The target was an RloB domain-containing protein from Arthrobacter sp. MYb211, possibly just one domain of it.

Target sequence: MSCHDVRDKAIDPFDIAVCLIDVDTHAKLKEALALAARNEISVVVSNLKFEVWLLWHVVESVTHFESKQLDRMMSEQKIFEKEKSLSPKFPVENYKRACQIARRADPKLGPGEIGPNSSTGMPWLIDILTSK

The starting design was a 70-residue minibinder: NIEEEGKELVRKSSVLSFLKALANRVRYRVIDGRLTVIFRIEDKETGKSLDIYAIKESPGTHLLLIRFYN

Computed backbone of the complex, before any changes:
């Protein structure tokens, strides 16, 4: 696992290693989580994918999403521009609201855990970034 | 053990600017590993700060290394 190589080189100066992983495309997700745990890497899992975190900045719906349905909602909300970069108008300041929605979807979701569709472990990372 | 002796580009950041950068990079799943970009987030009320090193792993995986100060 390439995370392991970087961690070995930097073990003394770093306190936490975090990997971001999506459920949608990973048939071997549980194996990746086990490997990360053995290497002391915390994993933020998003079900189906990270885009659910972004969507919750602009909508409040906590529902089961099919992958194509999620992609359509992302497009309808114009979160990314034609060059596939984040829209300058994306309300990144709503991240606290997105955290509230994510915790409503799964209040107990922690690092290394797979939550239901839809869910994301991003609130745990936000807590680290903001010192709670 | 690896000592942090190398030259690194440090960018003073806010939580918001880091989250914006993360959203861009995870969406395209590309982080340039040739130049380590360090996001430094400071909380002036508590004196605490943290550095985030964003490192390329693979198209579906991103690694963040976080170091706390104080």
């Amino acid at each position: 696992m390439s995370c392991h190589d970087v961690r070995d080189k930097a073990i003394d100066p770093f306190d936490i290693a975090v990997c971001l992983i999506d459920v949608d495309t990973h048939a071997k997700l549980k194996e990746a989580l086990a490997l990360a745990a053995r290497n002391e890497i915390s994993v933020v899992v998003s079900n189906l994918k990270f885009e659910v975190w972004l969507l919750w900045h602009v909508v409040e719906s906590v529902t089961h999403f099919e992958s194509k349905q999620l992609d359509r909602m992302m497009s309808e909300q114009k979160i990314f521009e034609k060059e596939k970069s984040l829209s300058p108008k994306f309300p990144v300041e709503n991240y606290k609201r997105a955290c509230q929605i994510a915790r409503r979807a799964d209040p107990k979701l922690g690092p290394g855990e797979i939550g239901p569709n839809s869910s994301t472990g991003m609130p745990w990372l936000i807590d680290i970034l903001t010192s709670k | 053990n690896i000592e942090e002796e190398g030259k690194e580009l440090v960018r003073k950041s806010s939580v918001l600017s880091f989250l914006k950068a993360l959203a861009n990079r995870v969406r395209y799943r590309v982080i340039d590993g040739r130049l380590t970009v360090i996001f430094r987030i400071e909380d002036k009320e508590t004196g605490k700060s943290l550095d985030i090193y964003a490192i390329k792993e693979s198209p579906g995986t991103h690694l963040l290394l976080i170091r706390f100060y104080n």

The site combined a target strand, D15 to D22, with a largely hydrophobic surface that included F50, V92, I126 and L129. The binder's fourth strand paired with the target strand through backbone hydrogen bonds, while its second helix lay on the hydrophobic surface.

Each trial made one or two swaps in the parent, the best design up to that point. All structures and binding changes were computed, and none was checked by measurement.

## Trial 1: E57L and G60S

Compared with the parent, E57L with G60S produced tighter predicted binding. In the binder's third strand, E57 had rested against target S2, whereas leucine reached C3 and V6, nonpolar partners that suit it. In the following loop, G60 had only grazed the target, and serine added a hydrogen bond to target T25. Either could explain the gain, and both were carried forward.

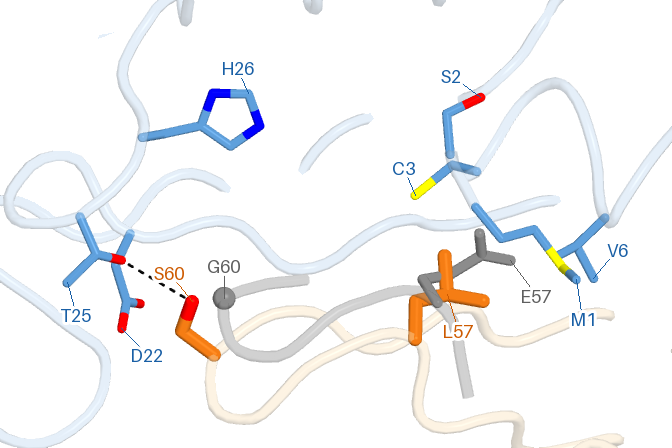
E57L and G60S near target S2, C3, V6 and T25, with old side chains gray, new ones orange and target residues blue. Dashes in these pictures mark polar contacts in a single prediction; the description keeps to bonds found in a majority of the models.

## Trial 2: L50R and L64V

Against the parent, the L50R and L64V variant lost heavily on predicted affinity. Arginine stayed on target L129 and added hydrogen bonds to the target backbone. Valine kept the strand pairing but traded target L125 for L20. The new bonds may not have repaid the loss of two leucines from hydrophobic surroundings.

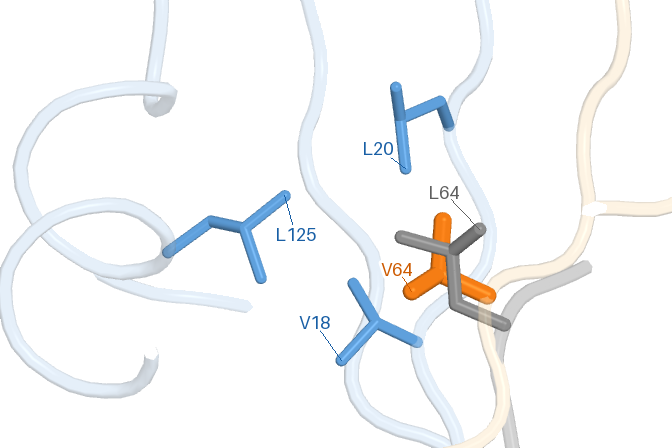
L64V with target V18, L20 and L125.

## Trial 3: L19I

Per the model, L19I probably lowered affinity. In the second helix, leucine had touched target Y95 and I126. Isoleucine kept both and added W53 and V92, although binder L16 lost target E93. The contacts give no clear explanation, but isoleucine branches close to the backbone and may have suited the helix less well.

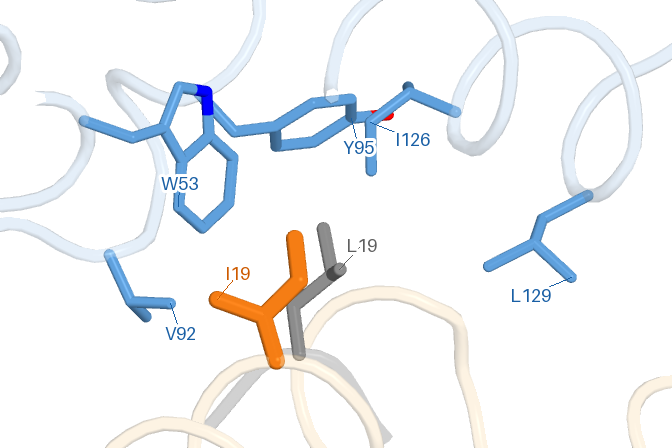
L19I with target W53, V92, Y95 and I126.

## Trial 4: N24Y and I66V

With N24Y and I66V, the complex was expected to be much less stable. In the first strand, tyrosine still lay against target L86 but lost asparagine's hydrogen bond to its backbone. Valine preserved the pairing with target D15 and I16. The missing bond is a plausible cause, though the smaller side chain at 66 could also have mattered.

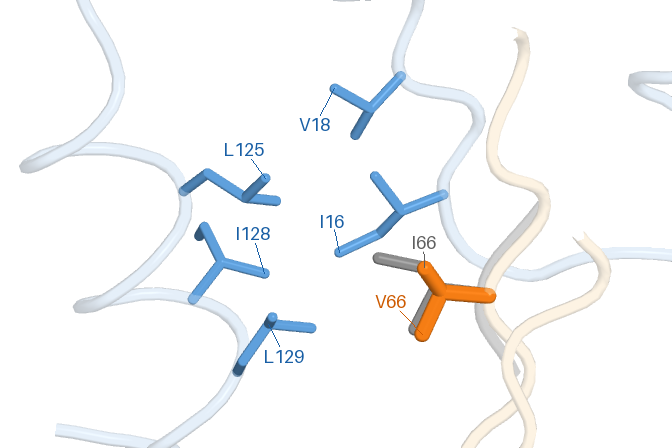
I66V with target I16, V18, L125 and I128.

## Trial 5: L63A

L63A had little predicted consequence for complex formation. Alanine touched target V6 from the fourth strand, as leucine had, and binder L64 gained packing against target V18. A large side chain seemed unnecessary here, but the swap was not kept.

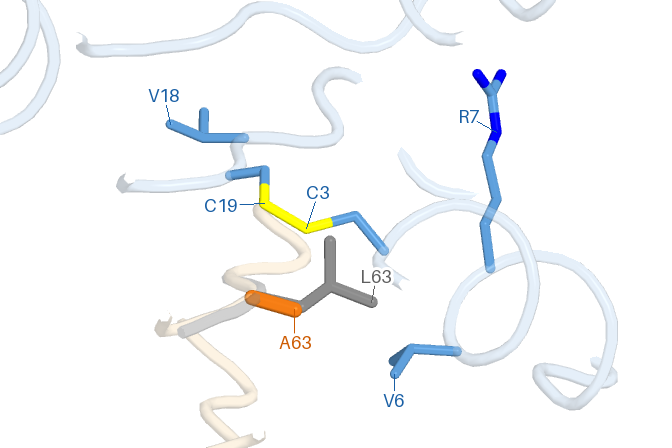
L63A with target C3, V6 and V18.

## Trial 6: L64N and R67P

Next came L64N with R67P, modelled as a far looser binder. L64 had bonded to the backbone of target V18 and touched L125, while R67 had bonded to the backbone of target P13. The variant could not be placed reliably, so its contacts are unknown. Asparagine is polar and proline lacks a backbone NH, so either might have upset the fourth strand.

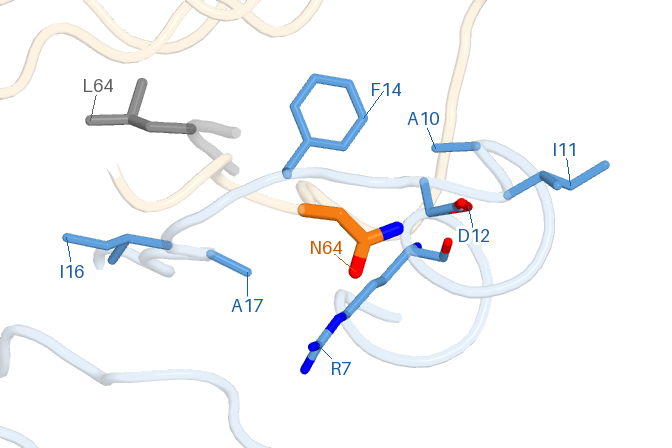
L64N, laid onto the parent's pose, with target A10, F14, I16 and A17.

## Trial 7: R34Y

R34Y produced much looser predicted binding than the parent. This second-strand arginine had made no consistent target contact, and the variant's position on the target was uncertain. The contacts do not explain the loss.

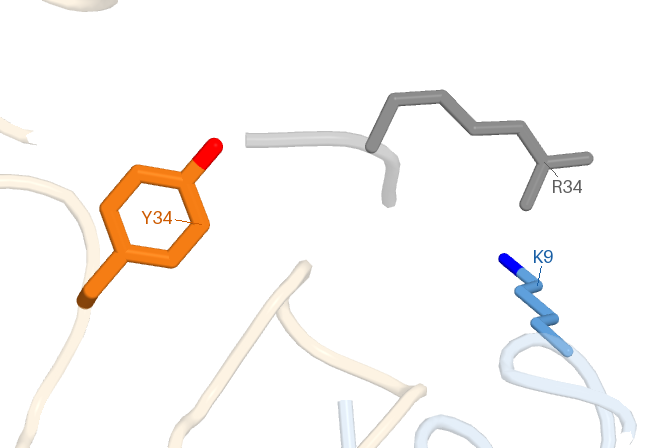
R34Y, laid onto the parent's pose, with target K9.

## Trial 8: I52A

The I52A variant lost to the parent on computed affinity. Isoleucine had reached from the third strand to target L129, whereas alanine made no lasting contact. A methyl group was probably too short to cover that hydrophobic side chain.

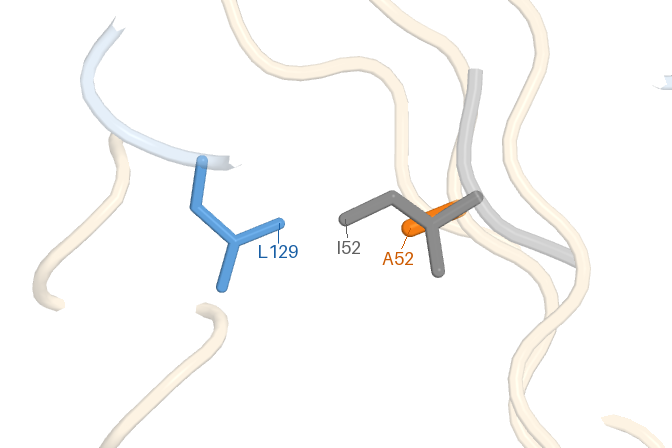
I52A with target L129.

## Trial 9: L16S and L63A

By the model's estimate, L16S with L63A left affinity about the same. L16 had lain against target V92, E93 and Y95, which serine only brushed, and A63 still met target V6. Binder V15, K20 and A23 gained contacts with target L129, L86 and L54 respectively, perhaps compensating. Neither swap was kept.

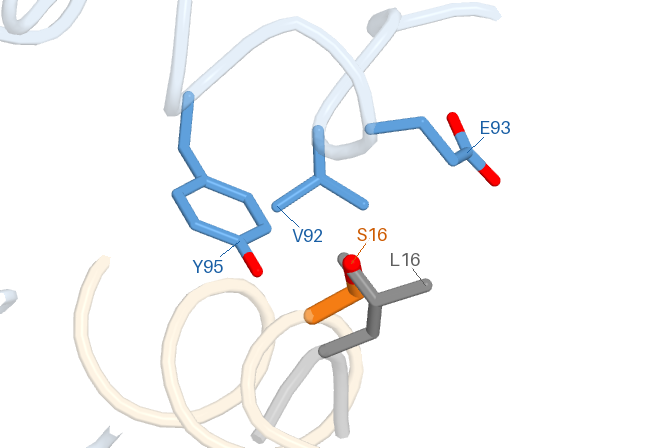
L16S with target V92, E93 and Y95.

## Trial 10: A23F

Once the binder acquired A23F, the modelled complex was less stable. This loop alanine had touched target L86, while phenylalanine reached target F50, W53, L54, H57, F90 and V92. However, binder L22 lost target L20 and F50. The ring suited its aromatic surroundings but may have entered them at its neighbour's expense.

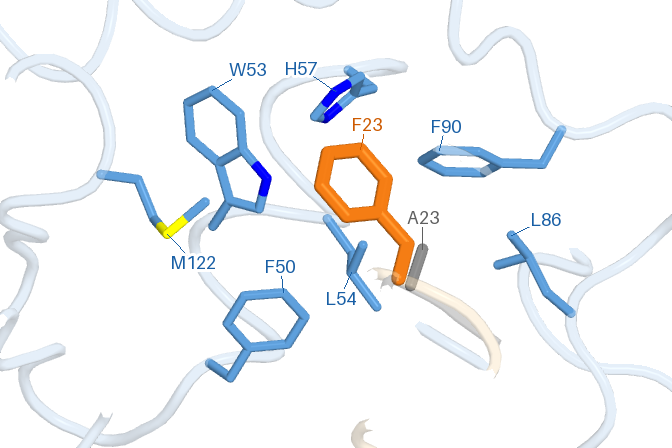
A23F with target F50, W53, L54, H57, L86 and F90.

## Trial 11: L64A and R67L

For L64A with R67L, the predicted consequence was a large loss of binding. The parent's contacts here, with target V18, L125 and P13, could not be followed because no dependable pose emerged. As in trial 6, both positions changed together, so the cause could lie with either, and this time no proline was involved.

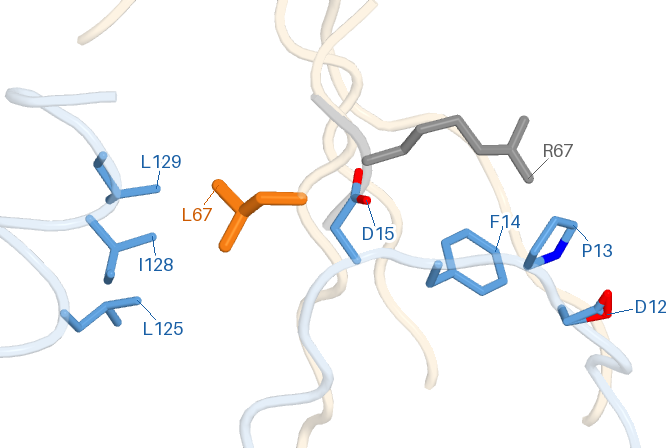
R67L, laid onto the parent's pose, with target D12, P13, F14 and D15.

## Trial 12: K48W

The swap evaluated next was K48W, which gave a far looser binder in the model. The third-strand lysine had only skimmed target K132, and tryptophan found no regular partner. So small a change in contacts does not account for the result.

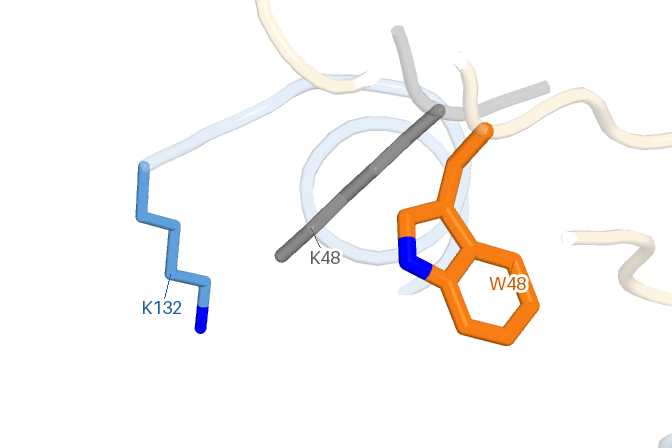
K48W with target K132.

## Trial 13: I52L and I66A

I52L with I66A produced much weaker predicted binding, in a different pose. Binder residue 52 moved from target L129 to V6, and residue 66 paired with target V18 and L20 instead of D15 and I16. One or both isoleucines, which generally favor strands, may have helped hold the pairing in register.

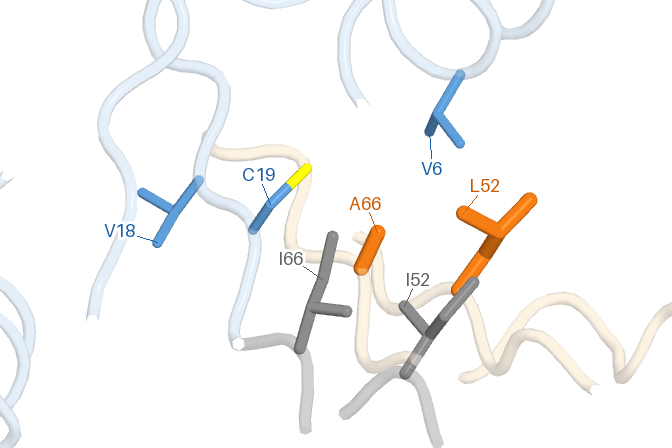
I52L and I66A with target V6, V18 and C19, the parent laid onto the variant's pose.

## Trial 14: S60E

Against the parent, S60E lost badly on modelled affinity. Serine had hydrogen-bonded to target T25, and the variant had no trustworthy placement. A longer, charged side chain may have fitted poorly where this loop approached the target.

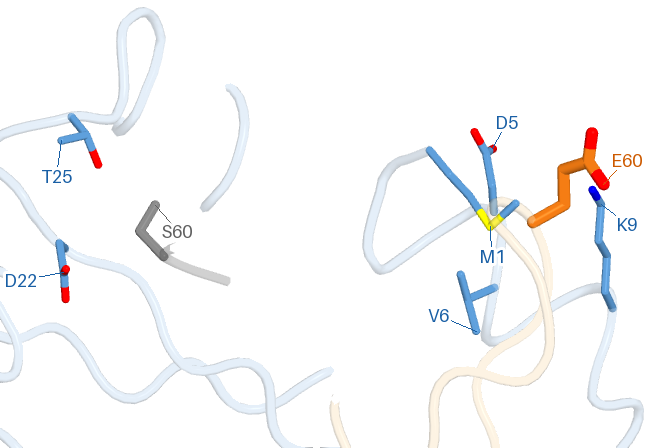
S60E, laid onto the parent's pose, with target K9, D22 and T25.

## Trial 15: L50W and R67Y

Per the model, L50W with R67Y probably lowered affinity sharply. Tryptophan stayed on target L129. Tyrosine lay against target P13 and F14 but lacked arginine's hydrogen bond to the P13 backbone. That loss, the extra bulk at 50, or both could have been responsible.

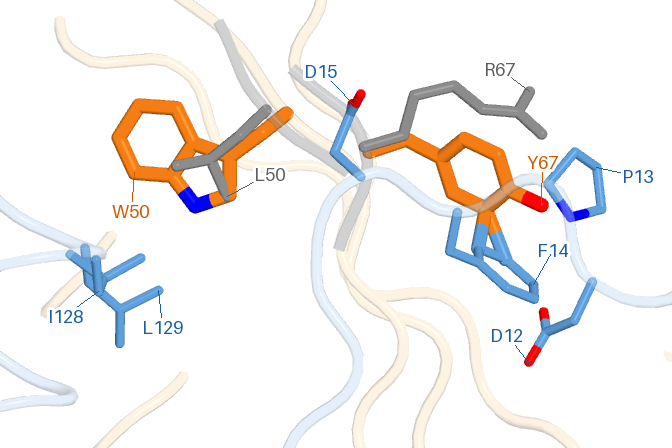
L50W and R67Y with target P13, F14 and L129.

## Trial 16: P59D

With P59D, the complex was predicted to be far more stable. The loop proline had made no persistent contact, and aspartate only just reached target D22, but the pose shifted. In the first helix, binder R11 gained backbone hydrogen bonds with target K84 and S85, and binder K12 met target E83. Meanwhile, binder L16 left target V92, E93 and Y95.

Two aspartates should not attract, so the benefit was probably indirect, perhaps because removing proline freed the loop and let the binder settle differently. P59D was carried forward.

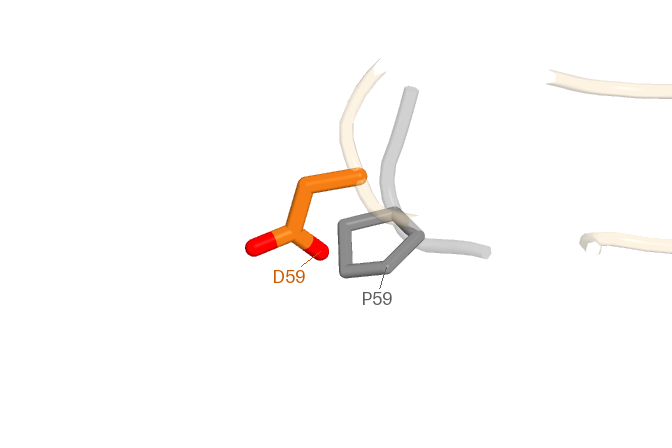
P59D, with no target residue close enough to be drawn.

## Trial 17: D32G and R34Y

The computed effect of D32G with R34Y was a large loss of binding. Glycine gave up the loop aspartate's faint contact with target K9. Tyrosine touched target M1 and V6, as R34 did in this parent, and removed a positive charge near K9. Yet the pose shifted, undoing the new contacts of binder R11 and K12 and restoring those of L16, which may explain the loss. R34Y had fared poorly alone in an earlier parent, but D32G could also have contributed.

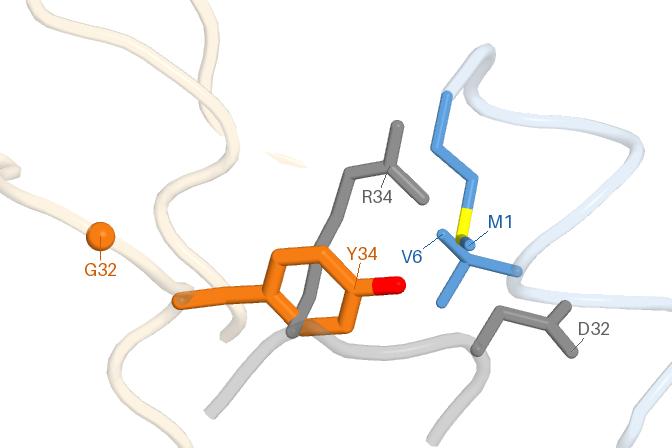
D32G and R34Y with target M1 and V6, the parent laid onto the variant's pose.

## The final design and what the target favors

The best design carried E57L, P59D and G60S, and was predicted to bind far better than the start.

Final sequence: NIEEEGKELVRKSSVLSFLKALANRVRYRVIDGRLTVIFRIEDKETGKSLDIYAIKLSDSTHLLLIRFYN

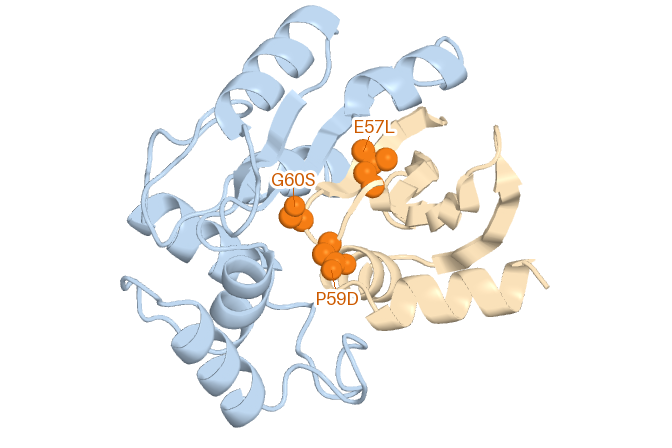
The final complex, with the target pale blue, the binder pale orange and the side chains from E57L, P59D and G60S as orange spheres.

The predictions favored a binder whose H62, L64 and I66 paired with the backbone of target D15 to L20, supported by aliphatic side chains: L64 and I66 on that strand, L50 and I52 on target L129, and L57 on target C3. In the loop, they favored aspartate over proline at 59 and serine over glutamate at 60. In the final pose, the binder's aromatic F18 sat among target F50, W53, L54 and H57, and its positive R11 formed a salt bridge with target E83, though neither position was tested by a swap.

Binder L63 and L16 tolerated smaller residues, at least before the pose shifted. The predictions disfavored shortening I52, putting isoleucine at 19, and placing aromatic residues at 23, 34 or 48. They also disfavored every pair of swaps that altered L50, L64, I66 or R67, although no single swap was isolated there. Added contacts alone were a poor guide, and the preferred designs kept the strand pairing and its hydrophobic support while changing residues in and beside the loop leading into it.